Single mutations in a minibinder against a Deinococcus DUF4426 domain-containing protein

The site on this DUF4426 domain-containing protein from Deinococcus offers a binder few charges to pair with. Its strands expose aliphatic, aromatic and small hydroxyl-bearing side chains, and its loops include glycines, where only backbone is available. A binder has to cover the nonpolar surface while accommodating the polar groups around it.

Target sequence: MKKWLAVSSLLLSSALAHGGHVELESAVLKKVSGGYVLVASINYHEKDTVNITSAVVGGLPGVFQQKNSRGYHTIKKIPLKTGNTRFGAGSSYRVFFKTLPKVNKLYLTLLMSGNVLGQEIRLVK

Starting binder, 85 residues: EKFEFESESDIVDLKVKAAGLPDLDIRITIKDDKATVEVNGKPEKYRYVKTEDGNFVFVQEDDDTVLTIVVLKEKNRYRIFIFVV

Predicted starting complex, target first:
């Protein structure tokens, strides 16, 4: 009790500030051999590079991968530079999920320094 | 809907008023590199992920509602992100 502060909740406003700093465009999960990959793009409007350090769908963490001449290998983070960064089956970076939860709504969160992007996401055929 | 909060305390009490839902009284307790969440005074069933960089993600799905709570640990504070859909 002595070491905590009560934090009042904020009522939702319909005019939510979309961070002009970072935006997640169209995001879906696509089935691939052995699992699922995130297909999406992110627009980042700041000069400093930040890293995406975690991706979670329905409470299951994804694995970050980077493409080289022999295929995809695991990496710990995905850098965001100013401009557009694309994710997908054939892109330089992808986020791989071995399994998905069996739930009515899938919700993606991407964790990065100082920010979290979240979006309802669906599996495409 | 997205809600953002910050706290310098390891015990965080929040009230979330999301459109079309009853009020959510959320208590987040962080201790010994672990975190727990109570919703409306009860420890709820949720999926829990501690990320490799020490952040926490809680996900609770109910019928047509998904509650996601993310705790980002910063040098001198926690940043708390709550998504209700």
């Amino acid at each position: 009790m002595k070491k905590w502060l009560a934090v009042s909740s904020l009522l939702l406003s319909s005019a939510l500030a979309h961070g002009g700093h970072v935006e997640l465009e169209s995001a879906v999960l696509k089935k691939v051999s052995g699992g699922y990959v995130l297909v999406a793009s992110i627009n980042y409007h700041e000069k400093d590079t930040v890293n995406i350090t975690s991706a979670v769908v329905g409470g299951l963490p994804g694995v970050f991968q980077q493409k080289n001449s022999r295929g995809y290998h695991t990496i710990k983070k995905i850098p965001l530079k100013t401009g557009n960064t694309r994710f997908g089956a054939g892109s330089s970076y992808r986020v791989f999920f071995k399994t998905l939860p069996k739930v009515n709504k899938l919700y993606l969160t991407l964790l990065m320094s100082g920010n979290v992007l979240g979006q309802e996401i669906r599996l495409v055929k | 809907e997205k809600f953002e909060f910050e706290s310098e305390s390891d015990i965080v009490d929040l009230k979330v008023k999301a459109a079309g839902l009853p009020d959510l009284d959320i208590r987040i307790t962080i201790k010994d590199d672990k975190a727990t969440v109570e919703v409306n005074g009860k420890p709820e069933k949720y999926r829990y992920v501690k990320t490799e960089d020490g952040n926490f993600v809680f996900v609770q799905e109910d019928d047509d509602t998904v509650l996601t709570i993310v705790v980002l640990k910063e040098k001198n504070r926690y940043r708390i992100f709550i998504f209700v859909v």

All structures and outcomes here are computational predictions, untested by experiment. Each candidate carries one binder mutation and is compared with the template, the best design up to that point.

(1) V to F at position 12 has a neutral predicted effect. Neither side chain makes lasting contact with the target from this spot on strand 2, so the ring appears to add nothing. The starting design remains the template.

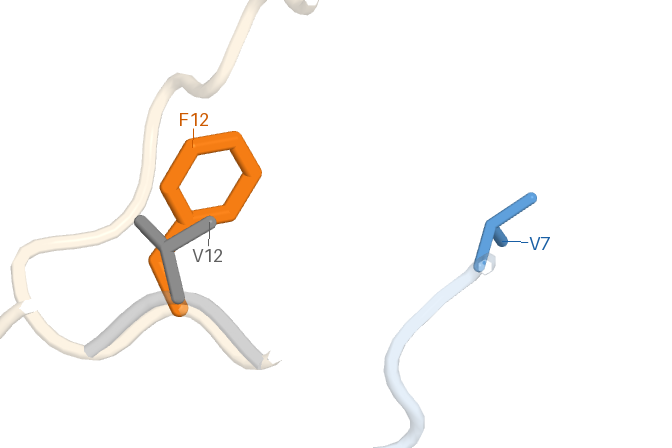
V to F at position 12 near target V7, with the old side chain in gray, the new one in orange and the target in blue. Only one of the repeated predictions is pictured each time, with dashes for its possible hydrogen bonds; only those that persist from model to model count as bonds in the text.

(2) L to Q at position 72 is expected to reduce affinity and is not kept. On strand 7, leucine rests against target L111, G114, N115 and V116. Glutamine instead hydrogen bonds to the backbone of target M112 and G114, while binder R79 trades its hydrogen bond to G114 for simple packing. The new polar contacts apparently do not repay these losses.

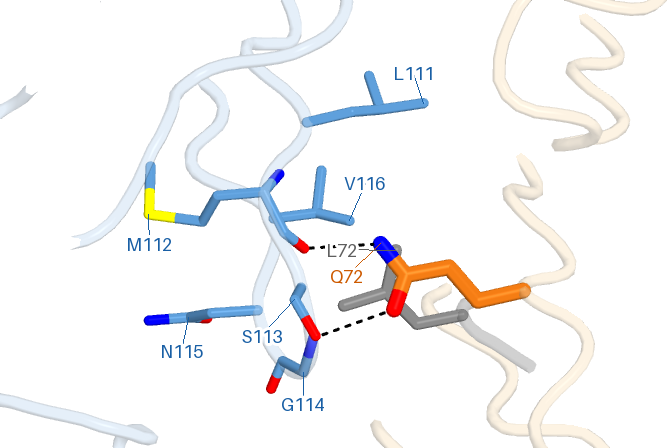
L to Q at position 72, with target L111 through V116.

(3) For R to Y at position 47, the predicted effect is strongly negative, and the template stands. This strand 5 arginine hydrogen bonds to the backbone of target G58 and lies against G59. Tyrosine keeps only the G59 contact, probably because its rigid ring cannot position a donor as flexible arginine can. Binder F83 also loses target T109, and a new salt bridge from binder E52 to target K76 does not compensate.

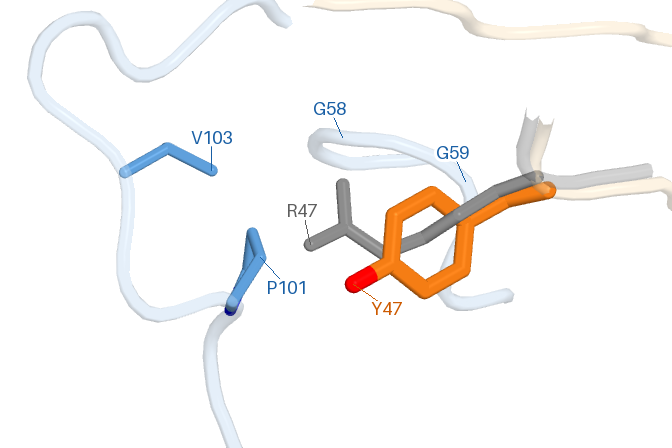
R to Y at position 47, with target G58, G59, P101 and V103.

(4) D to N at position 13 leaves expected affinity about the same and is not adopted. The strand 2 aspartate grazes target W4 and L5, and asparagine grazes L5 and A6, suggesting that the charge matters little.

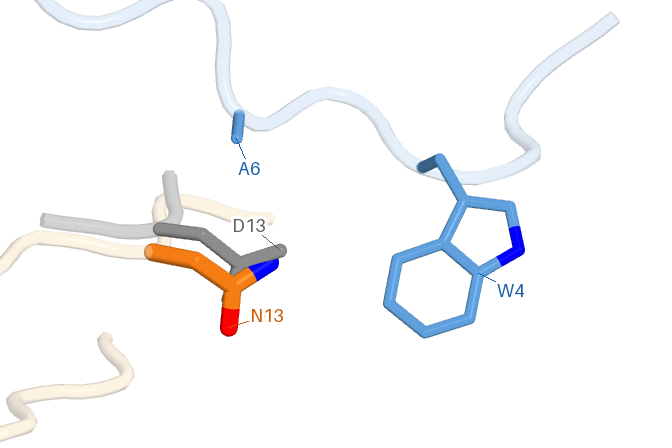
D to N at position 13, with target W4 and A6.

(5) K to Y at position 2 has a negative predicted effect, so lysine stays. From strand 1 it hydrogen bonds to the backbone of target V116, whereas tyrosine only brushes target L11 and S13. The missing bond is a likely cause, although binder F83 also loses target T109.

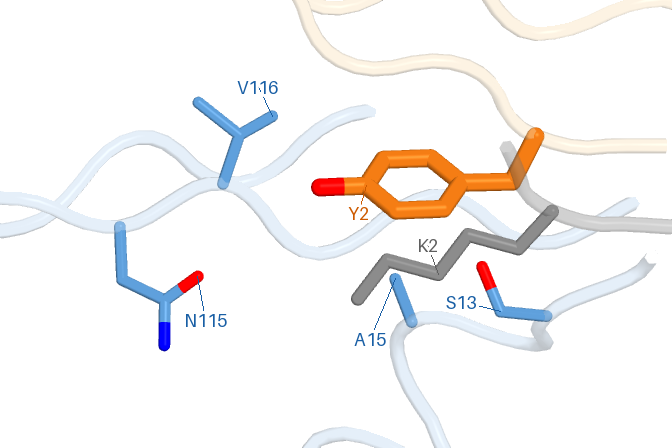
K to Y at position 2, with target S13, A15, N115 and V116.

(6) N to I at position 55 is expected to reduce affinity sharply and is dropped. The strand 6 asparagine only skims target L111, and isoleucine has no stable partner, but the binder moves. Binder V57 loses target V56 and L111, and binder V59 loses target G58. In exchange, binder D53 meets L111 and binder F56 meets target S54 and V56. The cost seems to come from this rearrangement.

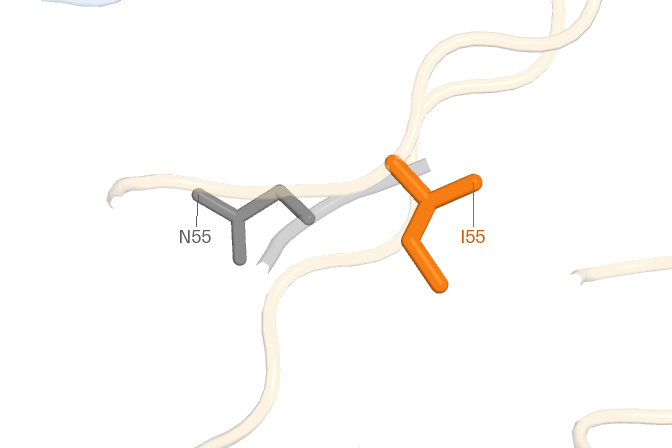
N to I at position 55, with the old binder superimposed on the new pose.

(7) With V to Y at position 16, the predicted effect is neutral and the template is unchanged. Tyrosine reaches from strand 2 to target L12, where valine has no regular partner, and the pose changes. The extra contact brings no evident net gain.

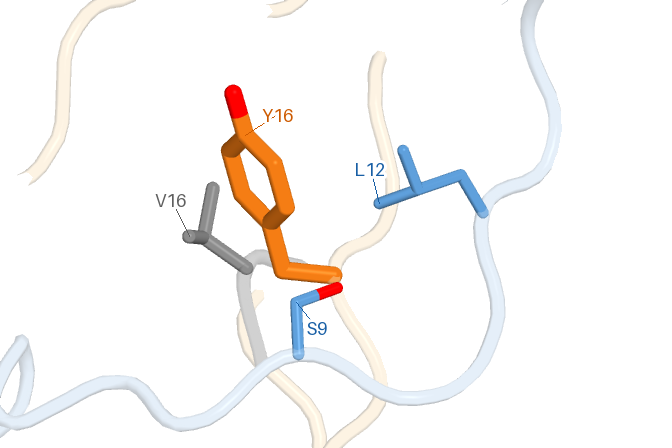
V to Y at position 16, with target S9 and L12.

(8) L to A at position 72 has a strongly negative predicted effect and is discarded. Alanine retains none of leucine's packing with target L111, G114, N115 and V116. The binder shifts, and its F83 leaves target T109. A methyl group is presumably too short to cover this patch.

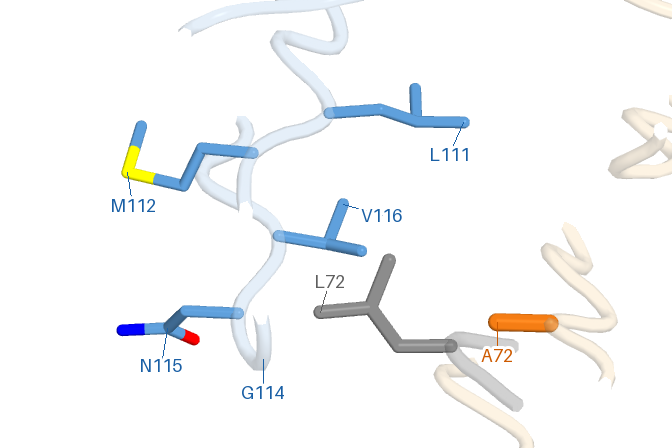
L to A at position 72, with target L111, M112, G114, N115 and V116.

(9) L to I at position 72 is expected to reduce affinity, so leucine remains. Isoleucine holds target L111 and V116 but misses G114 and N115, the pose changes, and binder F83 loses target T109. Since the two side chains are isomers, shape appears to matter here alongside hydrophobicity.

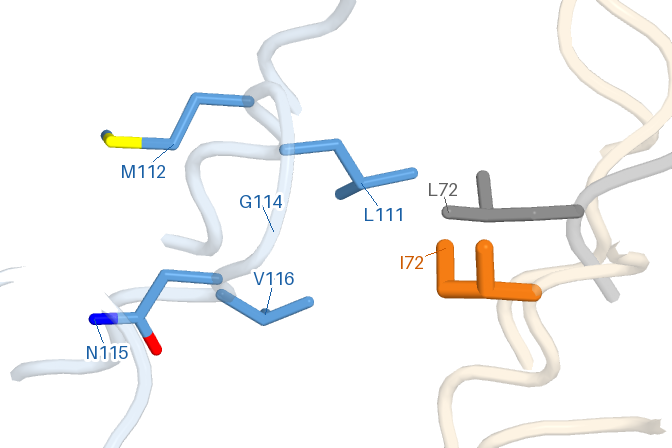
L to I at position 72, with target L111, M112, G114, N115 and V116.

(10) V to A at position 85 is expected to enhance affinity, and this candidate becomes the template. At the end of strand 8, both side chains sit against target Y107. The smaller one may fit more easily beside the ring, but the contacts do not explain the gain.

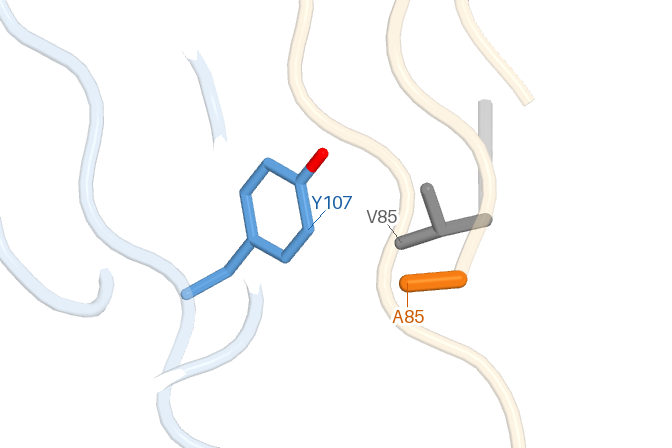
V to A at position 85, with target Y107.

(11) E to L at position 52 is predicted to be neutral and is not carried forward. The loop glutamate lightly touches target K76, while leucine finds no lasting partner. The binder repositions and its N55 settles against target L111, without apparent net benefit.

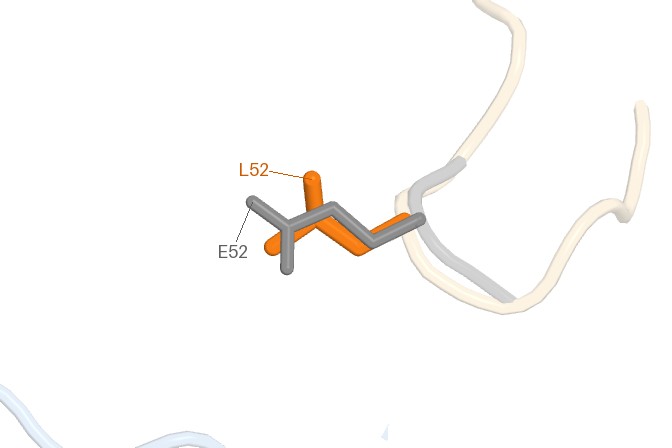
E to L at position 52, with the old binder superimposed on the new pose.

(12) F to Y at position 5 has little predicted effect, and the template keeps phenylalanine. Adding the hydroxyl removes this strand 1 residue's packing with target S9 and alters the pose, which suggests that the contact is dispensable.

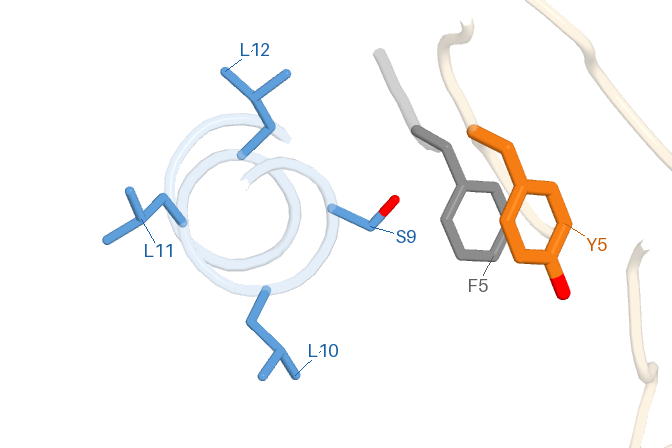
F to Y at position 5, with target S9 through L12.

(13) The predicted effect of F to H at position 81 is strongly negative, and the mutation is rejected. On strand 8, phenylalanine covers target N115 and V116, but the smaller, more polar histidine meets only V116. The pose shifts, and binder K2 and R79 lose their hydrogen bonds to the backbone of target V116 and G114, respectively. The phenyl ring may therefore help hold those bonds in place.

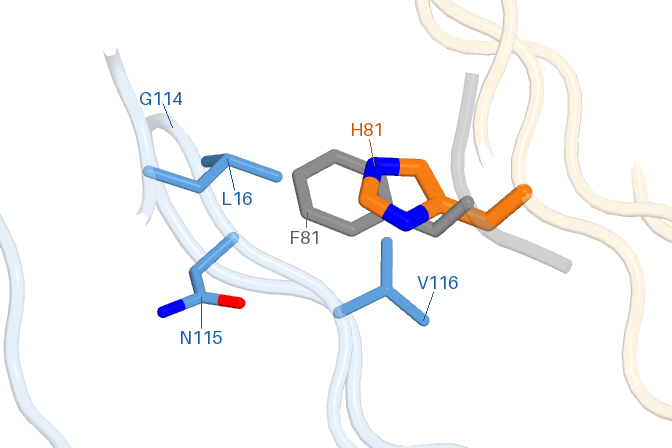
F to H at position 81, with target L16, G114, N115 and V116.

(14) R to Y at position 47, now on the template carrying A85, is again expected to reduce affinity greatly. Tyrosine keeps target G59 but lacks the hydrogen bond to the G58 backbone, the binder moves, and its F83 loses target T109. The repeat supports a role for that bond, and arginine stays.

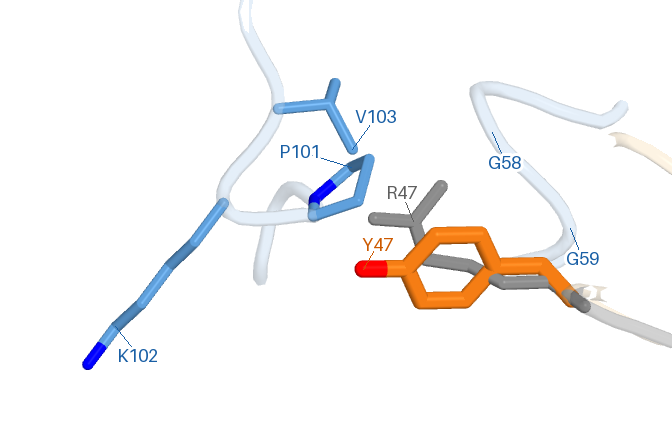
R to Y at position 47, with target G58, G59 and P101 through V103, and the old binder superimposed on the new pose.

(15) For I to Y at position 11, the predicted effect is neutral, leaving the template as it is. Neither residue engages the target consistently from strand 2, and new packing between binder N55 and target L111 makes no evident difference.

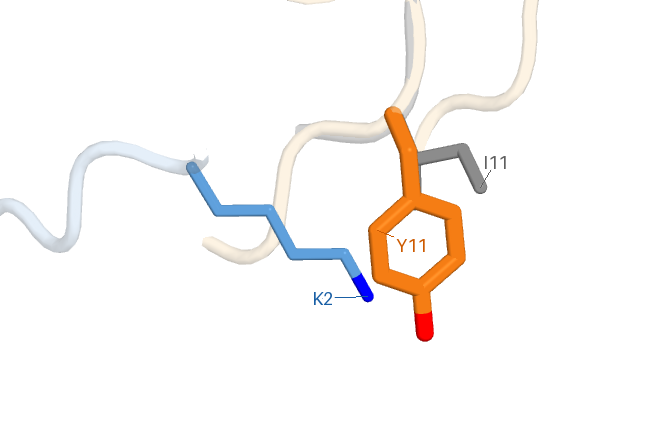
I to Y at position 11, with target K2 and the old binder superimposed on the new pose.

(16) D to N at position 13, repeated on the current template, again has a neutral predicted effect and is left out. Aspartate skims target V7 and asparagine skims V7 and S8, so both remain peripheral.

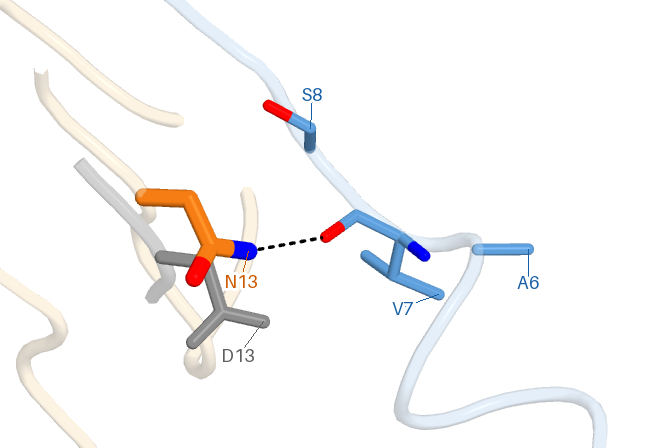
D to N at position 13, with target A6, V7 and S8.

(17) E to L at position 8 is not expected to change affinity appreciably, and the template stands. Although the pose moves, neither loop residue stays in contact with the target, so leucine seems to have nothing to bury against.

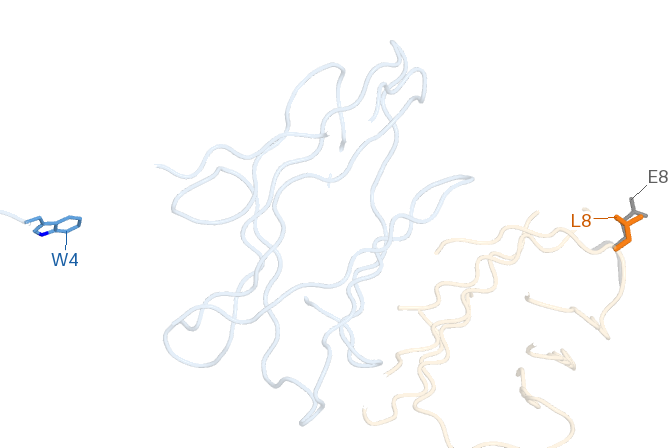
E to L at position 8, with target W4.

(18) E to I at position 74 gives a neutral prediction and is not retained. Both side chains only just reach target G114 from strand 7, probably too lightly for charge or hydrophobicity to count.

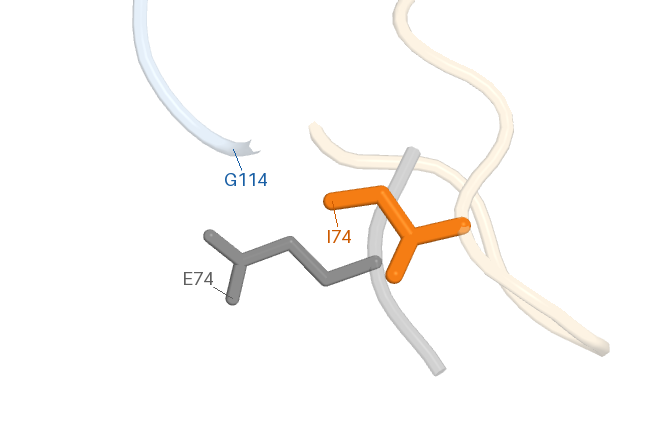
E to I at position 74, with target G114.

(19) E to N at position 61 has a positive predicted effect, making this candidate the template. On strand 6, asparagine preserves the packing with target V103 and adds a hydrogen bond to the backbone of target K105. Its amide can donate as well as accept, which may suit this loop better than a carboxylate. Binder I11 and N55 also gain packing with target V7 and L111, respectively, and may contribute.

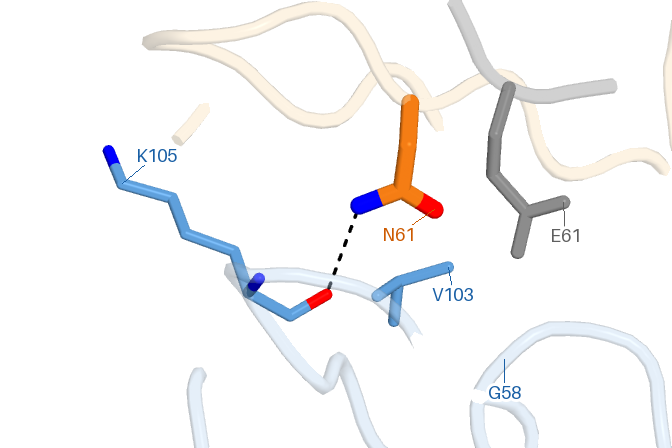
E to N at position 61, with target G58, V103 and K105.

The best design overall combines V to A at position 85 with E to N at position 61. It is expected to bind more tightly than the starting design, and its interface is predicted with confidence.

Final sequence: EKFEFESESDIVDLKVKAAGLPDLDIRITIKDDKATVEVNGKPEKYRYVKTEDGNFVFVQNDDDTVLTIVVLKEKNRYRIFIFVA

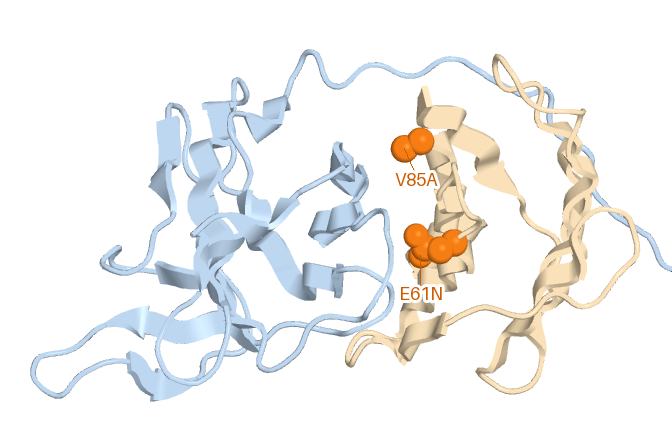
The final complex, with the target in pale blue, the binder in pale orange and the side chains of binder N61 and A85 as orange spheres.

The predictions favor a nonpolar binder face, with V57, V70, L72, F81 and F83 covering target V56, Y107, T109, L111 and V116. Of these binder positions, only 72 and 81 are varied: leucine is preferred to glutamine, alanine and isoleucine at 72, and phenylalanine to histidine at 81. Around that face they favor side chains that hydrogen bond to target backbone, namely binder K2 to V116, R47 to G58 and N61 to K105, with the untested R79 making a similar bond to G114. Alanine is preferred to valine at position 85. The predictions argue against tyrosine at 2 or 47 and isoleucine at 55, and show no benefit from the mutations tried at the peripheral positions 5, 8, 11, 12, 13, 16, 52 and 74.